# Shaping a minibinder for a Moraxella DUF2147 protein

A single histidine sits at this binding site, on a strand beside loops that carry leucine, isoleucine and threonine. The target is a DUF2147 domain-containing protein from Moraxella, possibly one domain of it, and the binder is a 90-residue minibinder. All structures and binding effects described here were computed, not measured.

Target sequence: MKFATKLMAIGAGVLLSASAMAADPIVGKWKMTEKGEAKAIITISQSGDKFVGVMTKGLTEKAKKTEGRTILTDIQSQGGGKYKGKGEHPTLRIKGTVNITVSGNNLTIKSITGTQTGVRQ

Starting binder: MSEKELQRRSIIRLFRIADKAYEEAAEGNIGAARNYLDKFLSRVDSSSISQEMKDELLEVFRERQEKARNRDELFEIATALYKVLEKYAQ

At the start, the binder's helix 1 laid Phe15 against the target's Leu92, Ile94 and Ile112, hydrogen-bonded to Thr97 through Asp19 and Glu23, and formed salt bridges to Lys84 through Glu23 and Glu27. On helix 4, Tyr82 hydrogen-bonded to that target histidine, His89. Each mutant was made from the best design so far and compared with it. Substituted residues always belong to the binder.

## Mutant 1

With glutamine in place of Arg8, phenylalanine in place of Tyr22, lysine in place of Glu23 and isoleucine in place of Glu27, the mutant underperformed badly in silico. No reliable pose emerged. These helix 1 substitutions removed both acidic partners of the target's Lys84, along with the groups that hydrogen-bonded to its Leu92 and Ser111 backbone, so no single loss could be blamed.

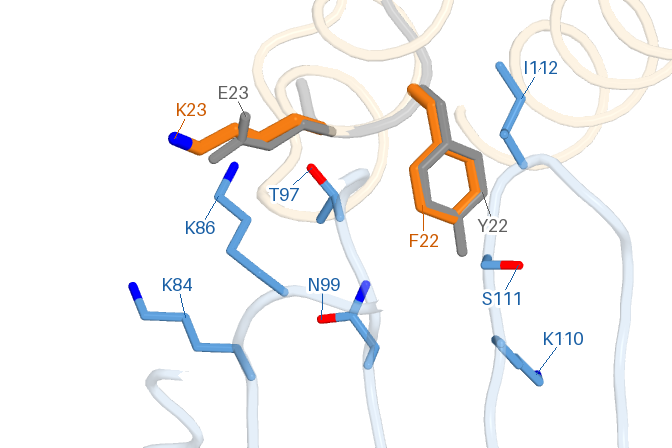
Phe22 and Lys23 near the target's Lys84, Thr97 and Ser111, with old side chains gray, new ones orange and target residues blue. These views use one predicted model apiece and draw its polar contacts as dashes; the text goes by what most predictions agree on, which may be fewer bonds.

## Mutant 2

Tyrosine in place of Phe15, together with lysine in place of Glu23, was predicted to impair binding severely. Tyr15 kept the target's Ile94 and Ile112 but lost Leu92. Lys23 still lay against the target's Thr97, without the hydrogen bond or the salt bridge to Lys84.

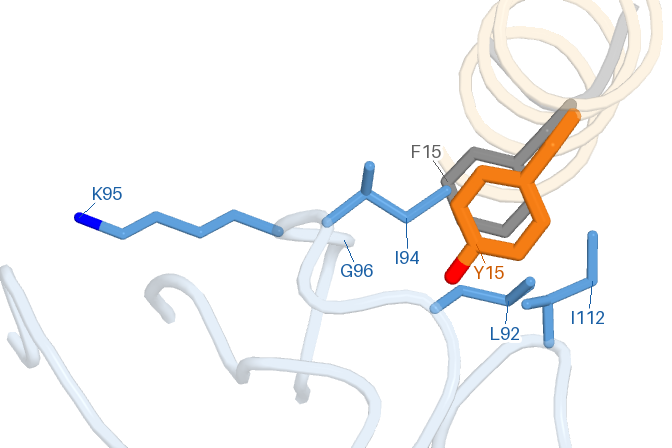
Tyrosine in place of Phe15, beside the target's Leu92, Ile94 and Ile112.

## Mutant 3

Serine in place of Ala26 made the modelled interaction stronger. On helix 1, the alanine had only grazed the target's Asn99, whereas serine hydrogen-bonded to it. A hydroxyl probably suited this spot because it offered the amide a partner while adding little bulk. Ser26 was carried forward.

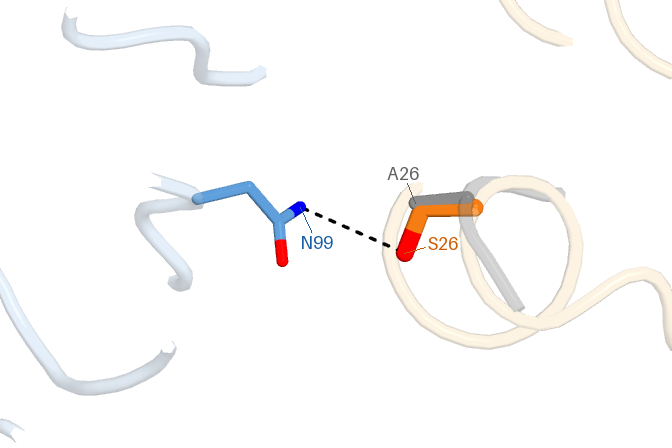
Serine in place of Ala26, beside the target's Asn99.

## Mutant 4

Leucine in place of Glu23 weakened the modelled interaction. It preserved the packing against the target's Thr97 but lost all contact with Lys84, including the salt bridge. A short, branched hydrocarbon seemed a poor match for these polar neighbours.

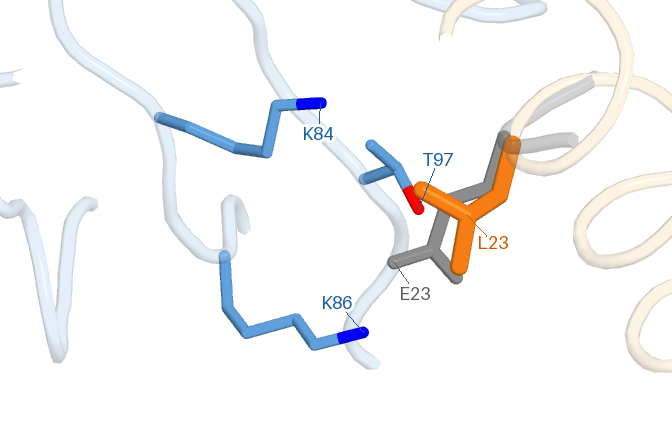
Leucine in place of Glu23, near the target's Lys84, Lys86 and Thr97.

## Mutant 5

This mutant had lysine in place of Ile12, tryptophan in place of Tyr22, aspartate in place of Glu27 and glutamine in place of Thr79, and it outperformed the best design so far in silico. Tyr22 had covered the target's Ser111 and Ile112, and the broader indole also reached Thr97, Asn99 and Lys110.

Lys12 retained the contact with the target's Ile94, now joined by the binder's Arg16, and Asp27 maintained the salt bridge to Lys84. On helix 4, Gln79 leaned on the target's Ile112, whose backbone the threonine had hydrogen-bonded. Wider coverage by tryptophan was a plausible source of the gain, though it was not isolated. All four substitutions were kept.

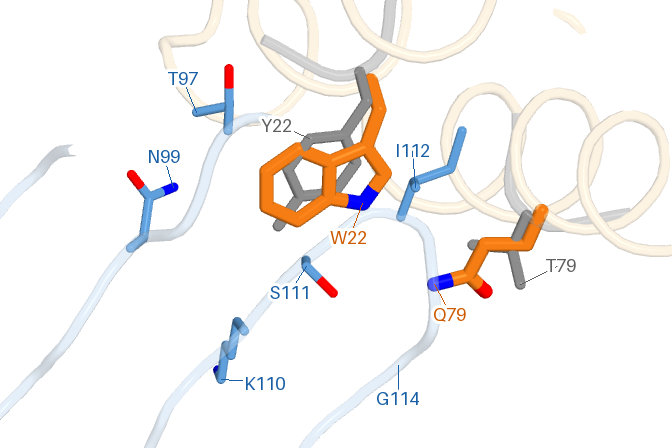
Trp22 and Gln79, with the target's Thr97, Asn99, Lys110, Ser111 and Ile112.

## Mutant 6

Methionine in place of Phe15, leucine in place of Ser26, tryptophan in place of Ala78 and isoleucine in place of Glu86 were together predicted to impair binding greatly. The complex could not be modelled with confidence. Possible causes included losing the ring at position 15, losing the hydrogen bond to the target's Asn99, and crowding its Ile112, which Ala78 already touched.

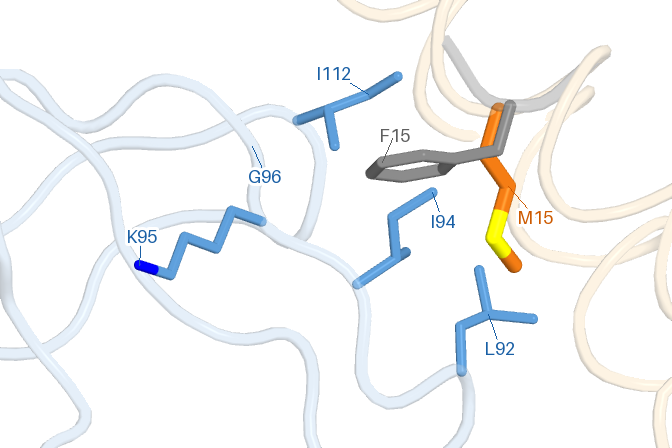
Methionine in place of Phe15, laid onto the earlier design's pose near the target's Leu92, Ile94 and Ile112.

## Mutant 7

With leucine in place of Phe15 and tryptophan in place of Tyr82, the modelled interaction became much weaker. Phe15 had spanned the target's Leu92, Ile94, Gly96 and Ile112, but leucine reached only Ile94. Trp82 added Ile94 to the tyrosine's contacts with Ile112 and Thr113. The binder's Glu86 traded the target's Thr91 for a hydrogen bond to His89, and Ala78 left Ile112. The larger ring on helix 4 apparently could not replace the one removed from helix 1.

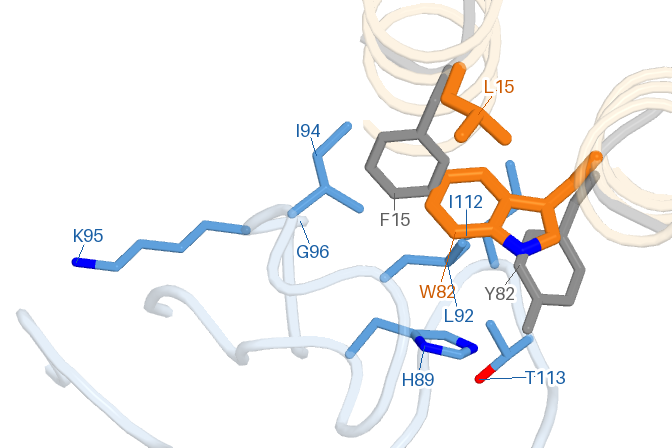
Leu15 and Trp82, with the target's His89, Leu92, Ile94 and Ile112.

## Mutant 8

A mutant with asparagine in place of Ala18, tryptophan in place of Glu23, arginine in place of Tyr82 and arginine in place of Ala89 underperformed by a wide margin in silico. Its pose was too uncertain to interpret. Both alanines had just brushed the target's loops, so larger polar residues may have fitted poorly, while tryptophan could not reproduce the glutamate's salt bridge to the target's Lys84.

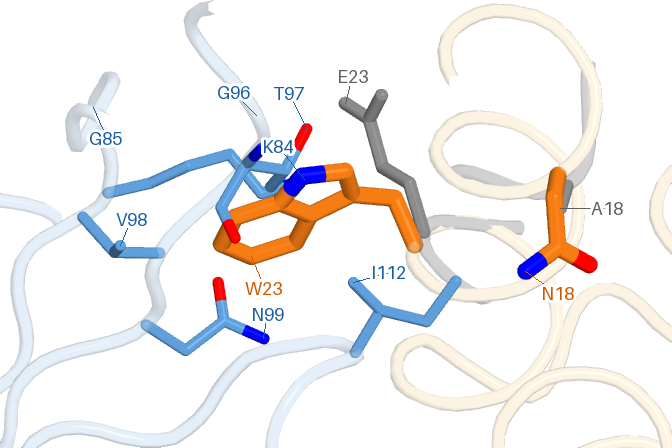
Trp23 and Asn18, laid onto the earlier design's pose near the target's Lys84, Thr97 and Ile112.

## Mutant 9

Leucine in place of both Trp22 and Glu23 was predicted to impair binding sharply. Leu22 held the target's Thr97 and Ile112 but gave up Asn99, Lys110 and Ser111. Leu23 touched Lys84 and Thr97 without polar bonds. New contacts from the binder's Phe75 to Lys110 and from Gln79 to the Ser111 backbone did not compensate. Since Leu23 alone had cost less, albeit in an earlier background, losing the indole probably added to the damage.

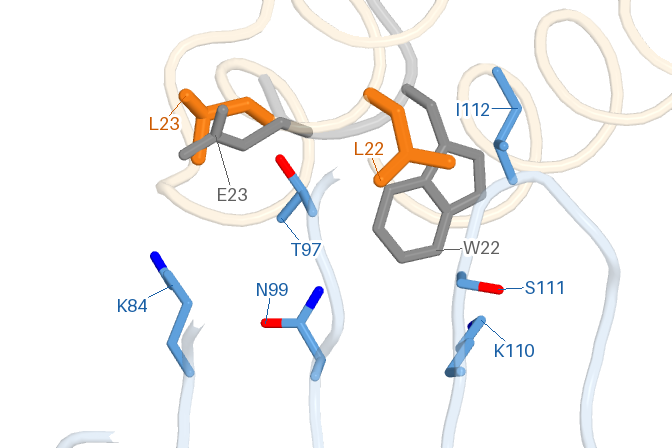
Leu22 and Leu23, with the target's Lys84, Thr97, Asn99 and Ile112.

## Mutant 10

Histidine in place of Lys12 and valine in place of Ala89 left predicted binding about the same. His12 kept the contact with the target's Ile94 and hydrogen-bonded to the Leu92 backbone. Val89, on helix 4, settled against the target's Thr91 and Leu92, and the binder's Tyr82 also reached Leu92. These extra contacts brought no evident benefit, and neither substitution was retained.

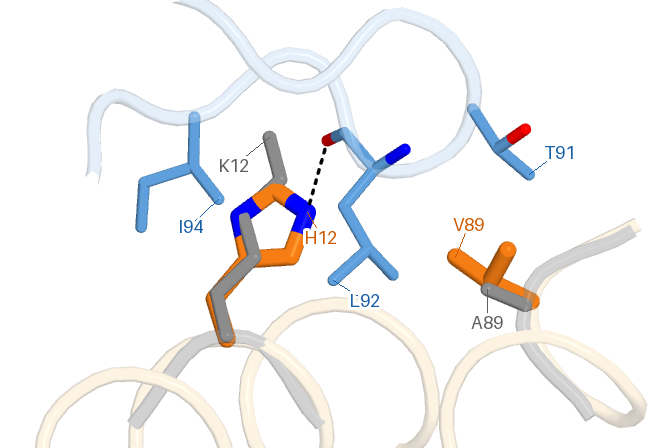
His12 and Val89, beside the target's Thr91, Leu92 and Ile94.

## Mutant 11

With arginine in place of Lys12, proline in place of Asp27, arginine in place of Gln79 and lysine in place of Glu86, the modelled interaction got far weaker. Arg12 stayed on the target's Ile94, and Arg79 gained backbone hydrogen bonds to Ser111 and Ile112. However, Pro27 lost the salt bridge to Lys84, and Lys86 scarcely reached Thr91, which glutamate had rested against. Proline may have disturbed helix 1, and the added positive charge may have been unwelcome at a site bearing several lysines.

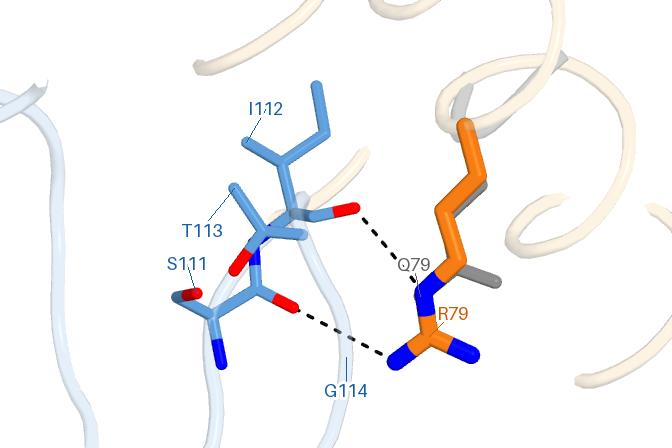
Arginine in place of Gln79, beside the target's Ser111, Ile112 and Thr113.

## Mutant 12

Tyrosine in place of Phe15, this time alone, performed on a par with the best design so far in silico and was not kept. The ring still covered the target's Leu92, Ile94 and Ile112 and exchanged Gly96 for His89, while the binder's Glu86 left Thr91. This tolerance cast suspicion on Lys23 in mutant 2, although the backgrounds differed.

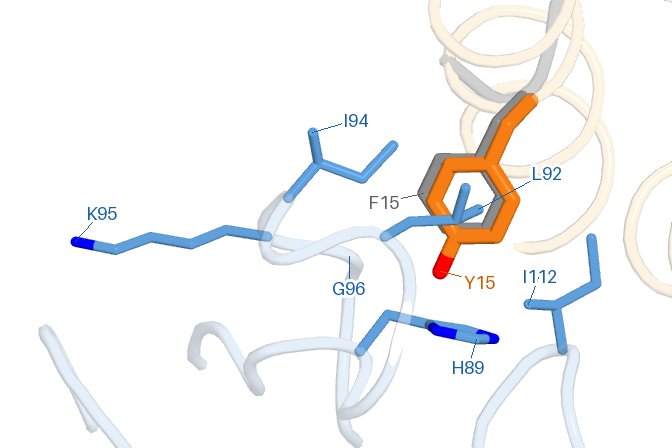
Tyrosine in place of Phe15, among the target's His89, Leu92, Ile94 and Ile112.

## Mutant 13

Arginine in place of Lys12, paired with serine in place of Ala18, was predicted to impair binding. Arg12 preserved the contact with the target's Ile94 and added a hydrogen bond to the Leu92 backbone. Ser18, like alanine, only skimmed Ile112. The contacts did not explain the decline.

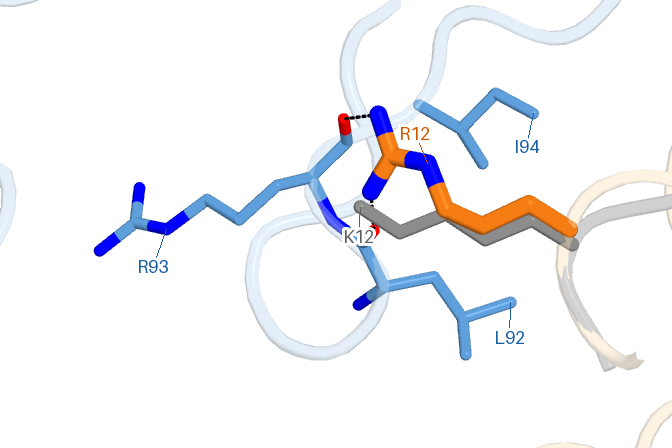
Arginine in place of Lys12, near the target's Leu92, Arg93 and Ile94.

## Mutant 14

Histidine in place of Tyr82 and isoleucine in place of Glu86 were predicted to improve binding. His82 kept the contacts with the target's Ile112 and Thr113 and hydrogen-bonded to His89, a bond the tyrosine had made at the start but no longer did. Ile86 lay against His89 and Leu92, whereas glutamate had touched Thr91. A compact polar ring next to a hydrophobic side chain plausibly matched this mixed surface. The pair was carried forward.

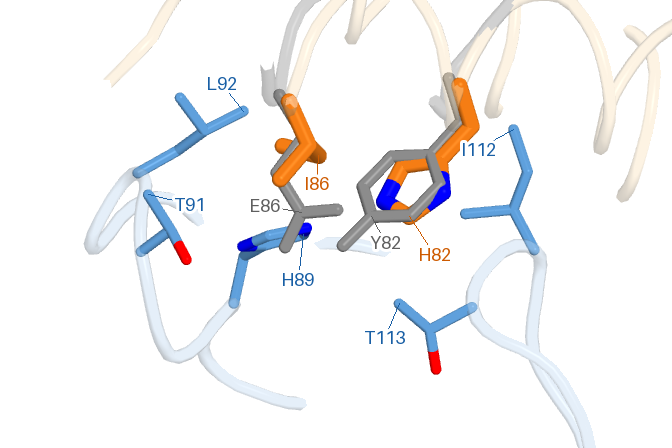
His82 and Ile86, with the target's His89, Thr91, Leu92 and Ile112.

## Mutant 15

With phenylalanine in place of both Ile77 and His82, the mutant underperformed in silico. Position 77 made no lasting target contact either way. Phe82 touched the target's His89, Ile112 and Thr113 but could not hydrogen-bond. The binder's Phe15 also lost its contact with His89, while Ile86 gained Thr91. The missing hydrogen bond was a reasonable suspect, though Phe77 could have affected the binder's own packing.

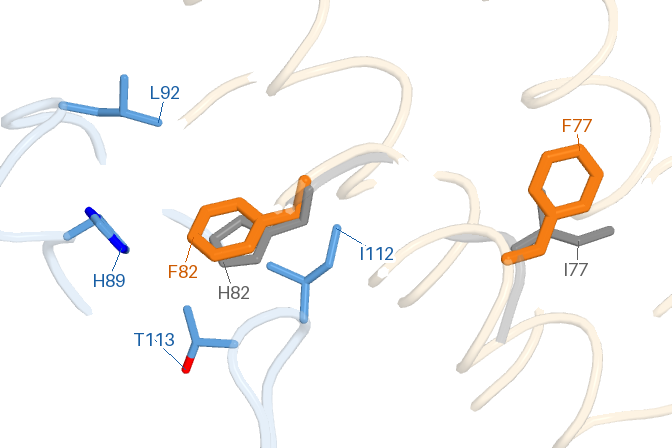
Phe82 and Phe77, shown with the target's His89, Leu92, Ile112 and Thr113.

## Mutant 16

Arginine in place of Glu23 left the modelled interaction essentially unchanged, and glutamate stayed. Arg23 lost the salt bridge to the target's Lys84 and the hydrogen bond to Thr97, and brought its positive charge close to Lys86. It still lay against Thr97, as the binder's Asp19 now did too. The contacts did not account for this tolerance, which suggested that charge alone could not explain the earlier losses at position 23.

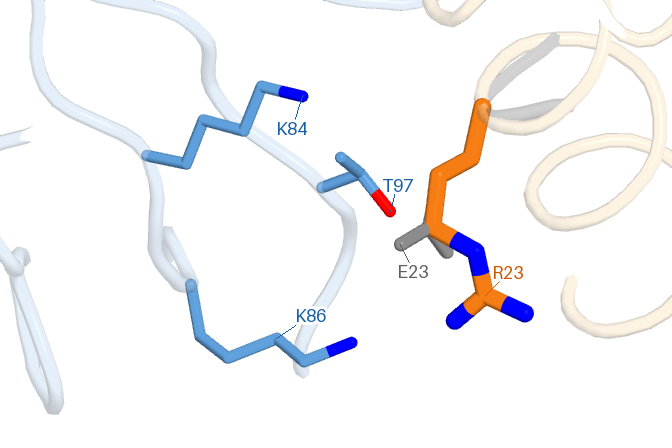
Arginine in place of Glu23, near the target's Lys84, Lys86 and Thr97.

## Mutant 17

Asparagine in place of Ile11, methionine in place of Ala18, glutamate in place of Asp19 and lysine in place of His82 made the modelled interaction far weaker. No dependable pose was found. Ile11 and Ala18 had made only glancing contacts, but Asp19 had hydrogen-bonded to both the backbone and side chain of the target's Thr97, and His82 to His89. Longer side chains may have upset these bonds.

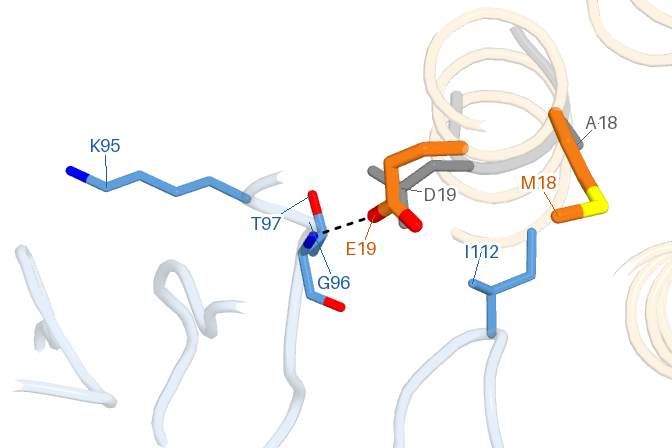
Glu19 and Met18, near the target's Gly96, Thr97 and Ile112.

## What this target wants

The overall best design was mutant 14, which combined Lys12, Trp22, Ser26, Asp27, Gln79, His82 and Ile86. It far outperformed the starting binder in silico, with a confidently predicted interface.

Best binder: MSEKELQRRSIKRLFRIADKAWEEASDGNIGAARNYLDKFLSRVDSSSISQEMKDELLEVFRERQEKARNRDELFEIAQALHKVLIKYAQ

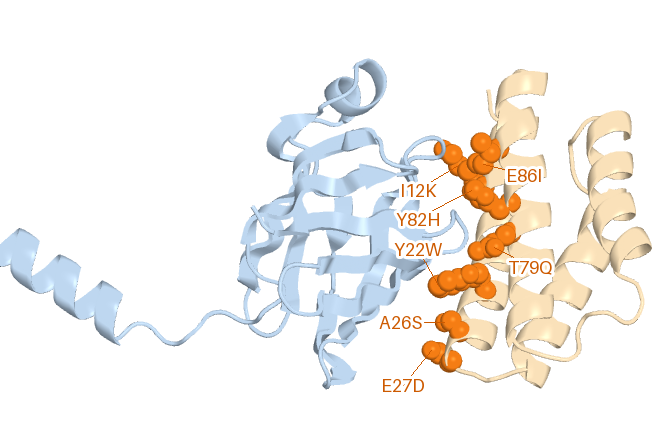
The whole complex, with the target pale blue, the binder pale orange and side chains that differ from the start as orange spheres.

On helix 1, the predictions favored an aromatic ring at position 15, phenylalanine or tyrosine, over the target's Leu92, Ile94 and Ile112, and a broad tryptophan at 22 spanning Thr97, Asn99 and Lys110 to Ile112. Polar residues completed this face: Asp19 against Thr97, a small hydroxyl at 26 for Asn99, and acids at 23 and 27 for Lys84, although arginine was tolerated at 23. Ser26 was the only gain traced to a single substitution.

On helix 4, they favored a compact hydrogen-bonding ring at 82 for the target's His89, paired with a hydrophobic residue at 86 against His89 and Leu92. Ala78 and Gln79 flanked the target's Ile112.

The clearest substitution to avoid was leucine at 23. Non-aromatic residues at 15 or 22, replacements for Ala18, arginine at 12, proline at 27 and basic residues at 82 also fared poorly in the predictions, but only in combinations, so each remained a caution rather than a rule.